Researcher: The target is a 4'-phosphopantetheinyl transferase family protein from Pseudoflavonifractor phocaeensis.

Target sequence: MGADRIPAAIFRAPFSEGGPGSHALLLRAASRYSGLSPAALGELRTGPWGKPSFSQVPSLHFSLTHSGQWWLCAFASVPLGLDLQIHRSHADPGRLSRRFFHPREDAWLAQNRYRDFFDVWCAKESWVKYTGHGFFDDPATFSVVDEAGNFPALEGVRLRLLPFAPGYSLCLCAREETVVEWHDL

Starting minibinder sequence: MDALREWLKRLRDSSDDPEIKELVRKGLRLLEMIESFPESLGDDNSSSVQELRKSLRQVLARINKILREQR

This is the structural model for those sequences.
């Protein structure tokens, strides 16, 4: 029954000006997840369209995100995308949505005066990171709100809004059913 | 950003290479997003802003590679 569950190990750490940088946190998390030293992981490489990988272990899938006071990285044996986004009260979400989001998403967001803007942005970015193409794929060309008005929904993947902290959105994107495992770094 | 935007526009208008034209379109779109998102999201240090800038750098690198190969 639970034998086919795929772990998605999410590491979290405080992220501040006086603390470790994102690269150092990534190496610590990747070493803990894999059991490999930084040397055994190899160099961090970025493909032509942007998704990073460890040169000696390309099968180690990960997605790194940081926003506000937090740094997170998800690891799995399958591709995934993770995005964390702090909510900002002075943002102009209507302008961003009308200019950069799919029209169905904008119409859906407008129903509640864009209250859920950061959840939609977070879900979209998690899918972008899952694909590995970065923002070369225009976010207006796909929708995480389906034709029936369900959110989050995108054909061919699972999008999951995960609880995290007040004032943040967190979304995980994967094709496969995964089980979230939290790790403090 | 104004100088980079103008360079991309000139390149779009002067090139017959369809790959260059598509990369310039993507670059101009990315520039618009970079100018819009940090002010509206209010967090220049977020990984989202860094991803936008990284995508732009990769677009520019591809353009420059093509231009060097055409020289």
């Amino acid at each position: 029954m639970g034998a086919d569950r795929i772990p998605a190990a999410i590491f979290r750490a405080p992220f501040s000006e006086g603390g470790p940088g994102s690269h150092a946190l990534l190496l610590r998390a990747a070493s803990r997840y894999s059991g490999l030293s930084p040397a055994a992981l190899g160099e961090l490489r970025t493909g032509p369209w942007g998704k990073p990988s460890f040169s000696q272990v390309p099968s180690l899938h990960f997605s790194l995100t940081h926003s506000g006071q937090w740094w997170l990285c998800a690891f799995a044996s399958v591709p995934l995308g993770l995005d964390l986004q702090i909510h900002r009260s002075h943002a102009d979400p209507g302008r961003l949505s009308r200019r950069f989001f799919h029209p169905r998403e904008d119409a859906w967001l407008a129903q509640n005066r864009y209250r859920d803007f950061f959840d939609v942005w977070c879900a979209k970015e998690s899918w972008v990171k899952y694909t590995g193409h970065g923002f070369f794929d225009d976010p207006a060309t796909f929708s995480v709100v389906d034709e029936a008005g369900n959110f989050p929904a995108l054909e061919g993947v699972r999008l999951r809004l995960l609880p995290f902290a007040p004032g943040y959105s967190l979304c995980l994107c994967a094709r496969e059913e995964t089980v979230v495992e939290w790790h403090d770094l | 950003m104004d100088a980079l935007r103008e360079w991309l526009k000139r390149l779009r208008d002067s090139s017959d290479d369809p790959e260059i034209k598509e990369l310039v379109r993507k670059g101009l779109r990315l520039l618009e997003m970079i100018e819009s998102f940090p002010e509206s999201l209010g967090d220049d240090n977020s990984s989202s802003v860094q991803e936008l800038r990284k995508s732009l750098r990769q677009v520019l690198a591809r353009i420059n590679k093509i231009l060097r190969e055409q020289r």

Modeller: All the complexes are computed models, so every binding outcome is a prediction rather than a measurement.

Researcher: What does Leu52Gly + Gln58Lys do? On the binder's third helix, Leu52 rests against target Phe135, and Gln58 against target Phe136.

Modeller: The design is predicted to bind worse. Gly52 hardly reaches Phe135, and Lys58 only grazes the target from Gly47 to Gly50. Binder Arg62 also leaves target Trp49. Reduced cover for these aromatic rings probably contributes.

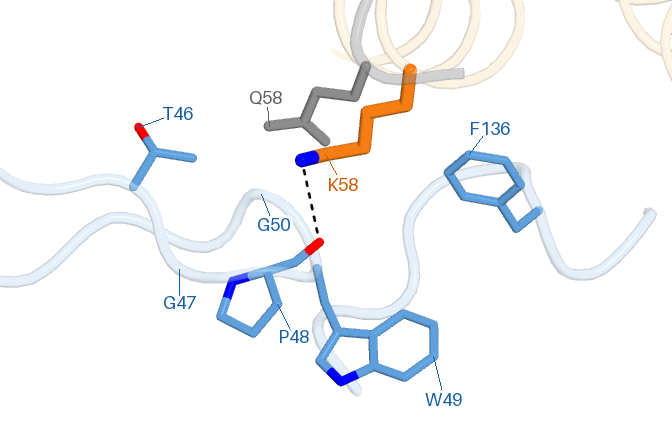
Gln58Lys near target Trp49 and Phe136, with the old side chain gray, the new one orange and target residues blue. Here and below, any dashes link polar atoms that lie close in one sampled model; the text counts only contacts that most of the models share.

Researcher: And Glu32Gln + Lys54Phe? Glu32, in the second helix, lies against target Arg99 and Phe100, forming a salt bridge with the arginine. Lys54, in the third, skims target Gly50.

Modeller: Predicted affinity is about the same. Gln32 keeps the packing without the salt bridge, while Phe54 meets target Thr46 and Gly50. Losses and gains may cancel.

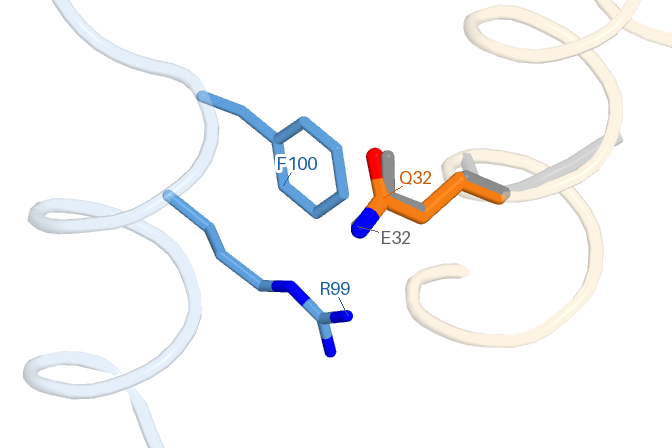
Glu32Gln beside target Arg99 and Phe100.

Researcher: What about Ser47Pro + Gln58Leu? Ser47, early in the third helix, hydrogen-bonds to target Thr65 and the His66 backbone. Gln58 touches target Phe136.

Modeller: This is predicted to bind more weakly, although Leu58 contacts both Trp49 and Phe136. Pro47 merely leans on target Ser67, and binder Asn45 loses its bond to His66. Proline lacks serine's hydroxyl and backbone NH, which likely undoes the pairing with this target strand.

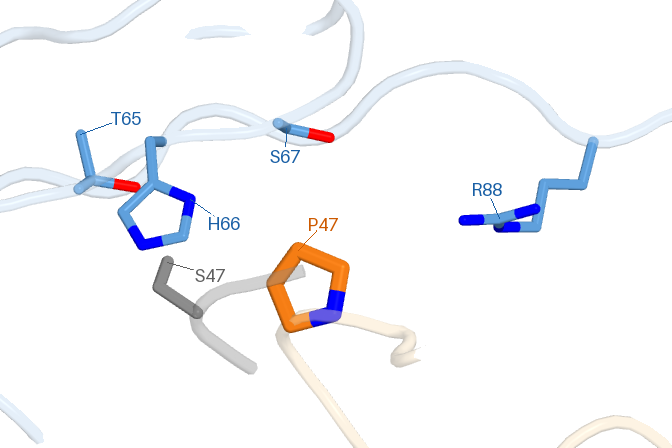
Ser47Pro with target Thr65, His66 and Ser67.

Researcher: How does Arg29Tyr + Ser40Asp fare? In the second helix, Arg29 contacts target Phe100, bonds to the Arg99 backbone and forms a salt bridge with Asp138. Ser40 touches target Ala91, Arg95 and Leu96.

Modeller: Predicted binding is essentially unchanged. Tyr29 hydrogen-bonds to Asp138 and lies against Phe100 and Pro139. Asp40 pairs with Arg95 and bonds to the target's Asp92 backbone. One set of polar partners seems to replace another.

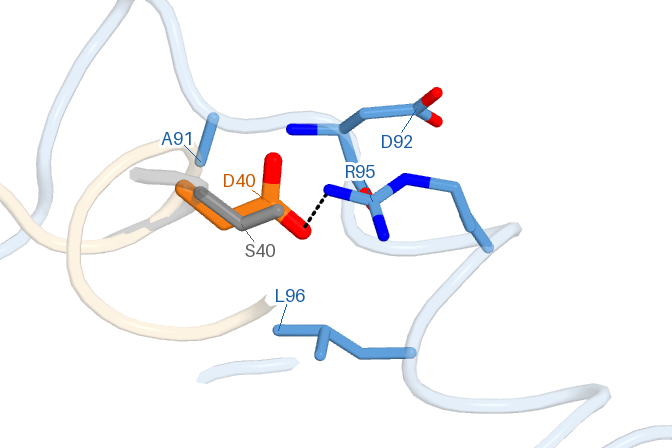
Ser40Asp among target Ala91, Asp92, Arg95 and Leu96.

Researcher: And Arg29Gln + Ser36Asp? Both Arg29 and Ser36, along the same helix, touch target Phe100.

Modeller: Predicted affinity decreases. Gln29 retains Phe100 and a hydrogen bond to Asp138, but loses the salt bridge and the Arg99 bond. Asp36 leaves Phe100 and pairs with target Arg95 and Arg99. Those exposed charge pairs may not repay what is lost.

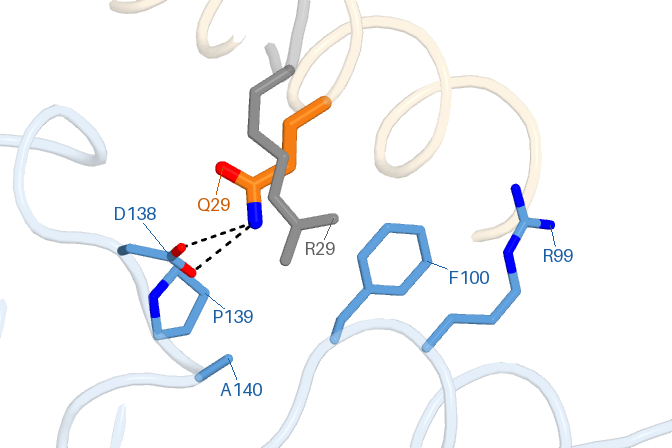
Arg29Gln near target Arg99, Phe100 and Asp138.

Researcher: What happens with Ser40Gln + Leu52Ile? Ser40 hydrogen-bonds to target Ala91 and Arg95, and Leu52 sits on target Phe135.

Modeller: The design is predicted to bind better and becomes the running best. Gln40 lies along target Ala91, Asp92 and Leu96, bonding to the Asp92 backbone. Ile52 keeps Phe135 covered, and binder Ser48 gains a bond to target Asp83. Asp40 made similar contacts without a net gain, so Gln40 cannot simply take the credit.

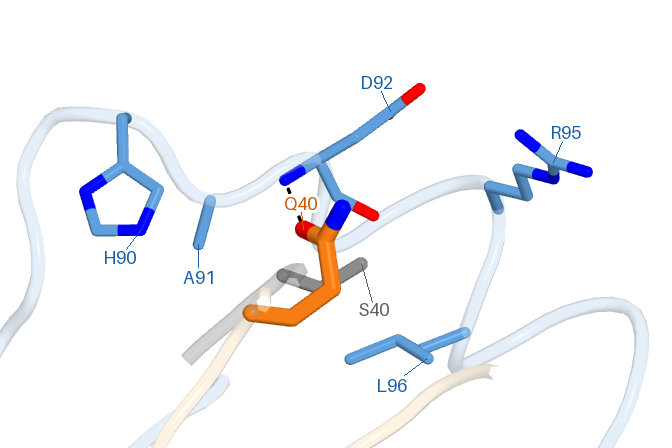
Gln40 replacing serine, beside target Ala91, Asp92 and Leu96.

Researcher: From there, what about Leu23Phe + Met33Gln? In the second helix, Leu23 touches target Phe136, while Met33 nestles among target Phe100, Phe135 and Pro139.

Modeller: It is predicted to bind far worse, with no reliable pose from which to read contacts. A polar amide may suit that greasy pocket poorly, though the bulkier Phe23 could also interfere.

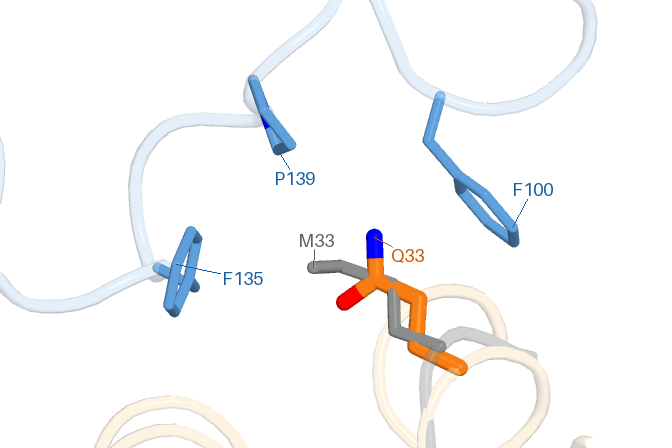
Met33Gln laid onto the earlier design's pose, with target Phe100, Phe135 and Pro139.

Researcher: And Met33Glu + Asn45Thr? Met33 occupies that pocket, and Asn45, in the loop before the third helix, bonds through its backbone to target His66.

Modeller: Predicted affinity decreases sharply, and the binder's placement is again uncertain. Burying a charge among nonpolar rings is costly. Both polar replacements point to Met33 mattering, although neither comes alone.

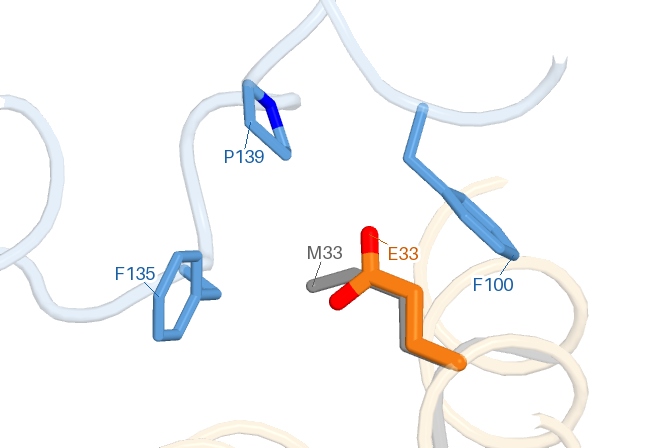
Met33Glu overlaid on the earlier design's pose, among target Phe100, Phe135 and Pro139.

Researcher: What does Gly42Asp + Asn45Tyr do in that loop? Gly42 just brushes target Arg88, and Asn45 has its His66 bond.

Modeller: The pair is predicted to bind more weakly. Tyr45 keeps the bond and reaches target Phe15, Ser16 and Glu17, while Asp42 still only brushes Arg88. Binder Gln40 loses Asp92 and Leu96, suggesting that the altered loop disturbs the neighbouring helix end.

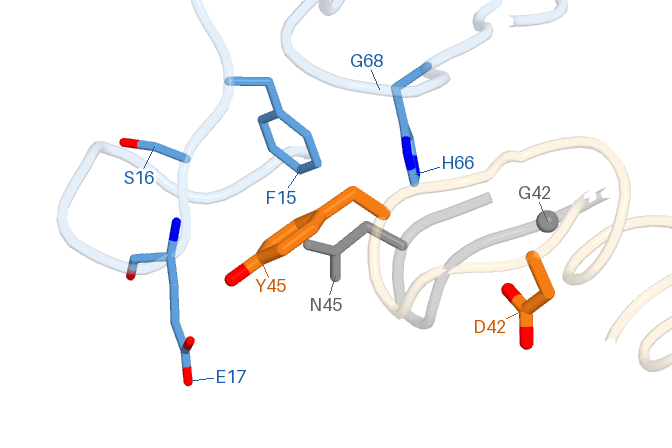
Asn45Tyr and Gly42Asp, with target Phe15, Ser16, Glu17 and His66.

Researcher: How about Ser46Asn + Glu51His? Ser46, in the loop, makes faint contact with target His66. Glu51, in the third helix, lies against target Phe135.

Modeller: Predicted affinity increases, making this the running best. Asn46 hydrogen-bonds to target Ser67 and Gln85. His51 keeps Phe135, adds Gly134 and bonds to target Glu125. Histidine plausibly suits that acidic neighbour better than glutamate does, though either substitution could drive the gain.

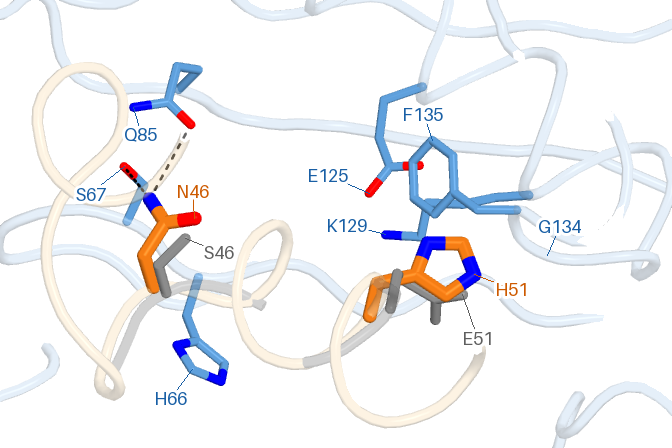
Glu51His and Ser46Asn, with target Ser67, Gln85, Glu125 and Phe135.

Researcher: And Glu39Tyr + Lys54Ser on that design? Glu39, late in the second helix, bonds through its backbone to target Arg88. Lys54 now touches and hydrogen-bonds to target Gly50.

Modeller: Predicted affinity holds about level. Tyr39 only skims target Arg88 and His90, and Ser54 has no lasting contact. The lost bonds probably contribute little.

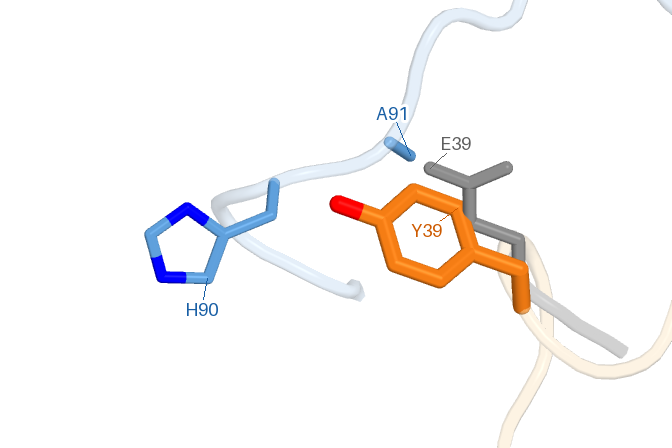
Glu39Tyr near target His90 and Ala91.

Researcher: What about Lys26Tyr + Glu32Ser? Lys26, in the second helix, rests on target Phe136 and bonds to its backbone. Glu32 pairs with target Arg99 and touches Phe100.

Modeller: This design is predicted to bind worse. Ser32 keeps Phe100 but has only a hydrogen bond to Arg99. Tyr26 shifts to Phe135, and binder Gln58 also leaves Phe136. Since the earlier Gln32 design tolerates losing the salt bridge, the loosened hold on Phe136 seems the likelier cause.

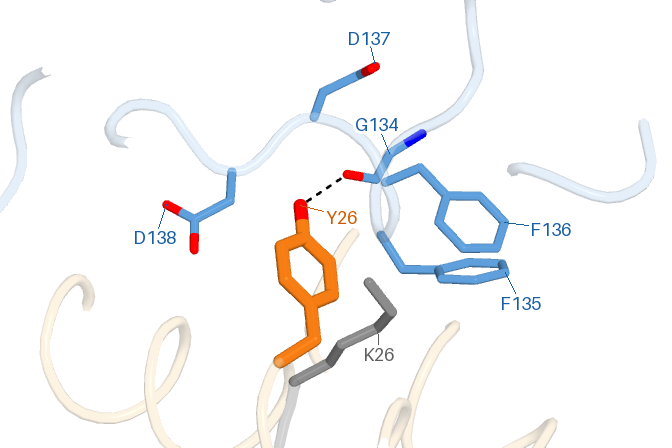
Lys26Tyr beside target Phe135 and Phe136.

Researcher: And Leu41Phe + Ser55Glu? Leu41, ending the second helix, contacts target Gln85 and Trp121. Ser55, in the third, touches target Phe135 and bonds to its backbone.

Modeller: It is predicted to bind much more weakly. Phe41 keeps both neighbours and adds target Phe118, and Glu55 retains the Phe135 bond. However, binder Leu30, Ser48 and Gln58 lose target Phe135, Glu125 and Phe136, respectively. The larger side chains may push the helices out of position.

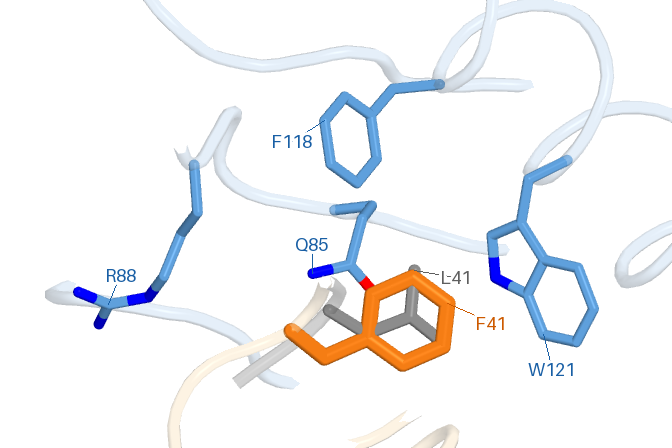
Leu41Phe among target Gln85, Phe118 and Trp121.

Researcher: What comes of Lys26Arg + Val59Asp? Lys26 has its bond to target Phe136, and Val59, in the third helix, touches the same residue.

Modeller: Predicted affinity decreases. Both new residues still contact Phe136, but Arg26, like Tyr26, lacks the backbone bond. Asp59 also puts a carboxylate against a nonpolar ring. Either could be responsible.

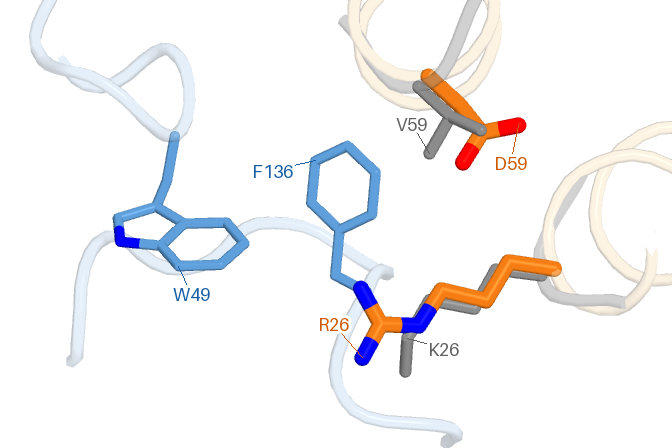
Lys26Arg and Val59Asp, with target Trp49 and Phe136.

Researcher: And Pro38Glu + Lys54Thr? Pro38, in the second helix, has no consistent target contact, while Lys54 bonds to the target's Gly50 backbone.

Modeller: The design is predicted to bind more tightly and becomes the running best. Glu38 also stays clear of the target, and Thr54 touches Gly50 without the bond. Binder Asn45 gains a backbone bond to target Ser67 as Asn46 loses its bond there. These contacts do not explain the gain, though removing proline might steady the helix.

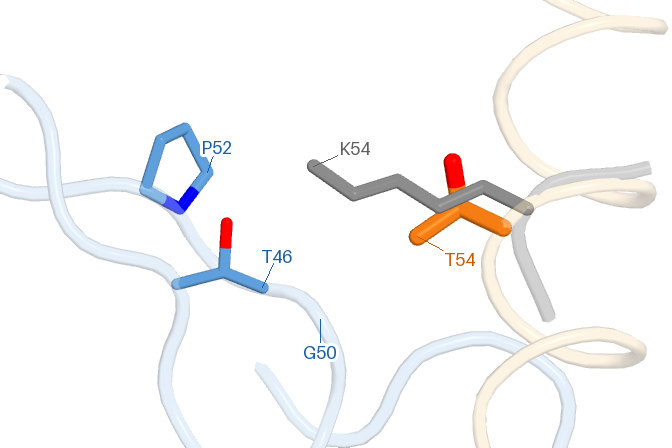
Lys54Thr near target Thr46, Gly50 and Pro52.

Researcher: Which design is best overall?

Modeller: That last one, carrying Pro38Glu + Ser40Gln + Ser46Asn + Glu51His + Leu52Ile + Lys54Thr. It is predicted to bind far better than the start, with a confidently modelled interface.

Final sequence: MDALREWLKRLRDSSDDPEIKELVRKGLRLLEMIESFEEQLGDDNNSSVQHIRTSLRQVLARINKILREQR

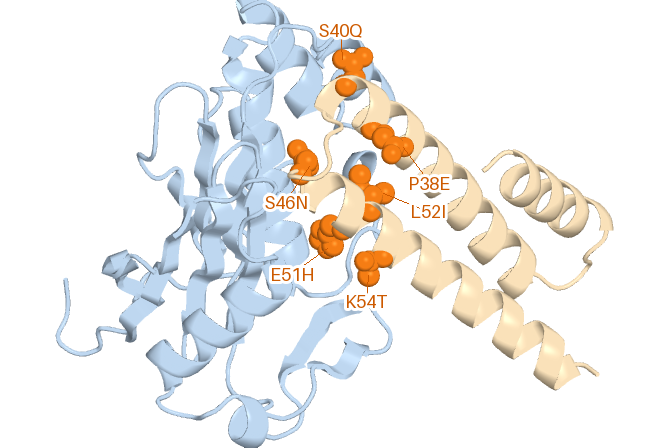
The whole final complex, with the target pale blue, the binder pale orange and side chains that differ from the start as orange spheres.

Researcher: What does this target want from a binder?

Modeller: The predictions favor nonpolar cover for its aromatic residues: binder Met33 among target Phe100, Phe135 and Pro139, Leu30 and Ile52 on Phe135, Val59 on Phe136, and Phe37 and Leu41 against the patch around Leu96, Phe118 and Trp121.

They also favor well-placed hydrogen bonds, often to the target's backbone: binder Lys26 to Phe136, Gln40 to Asp92, Ser47 to Thr65 and His66, and Ser55 to Phe135. Binder Asn46 and His51 supply polar partners for target Gln85 and Glu125. Binder positions 39 and 54 appear more forgiving, and extra salt bridges are no guarantee of a gain.

Because the substitutions come in pairs, individual blame remains an inference. Still, the predictions favor avoiding polar residues at binder position 33, charge at 59, proline at 47, glycine at 52, and added bulk at 41 and 55 together.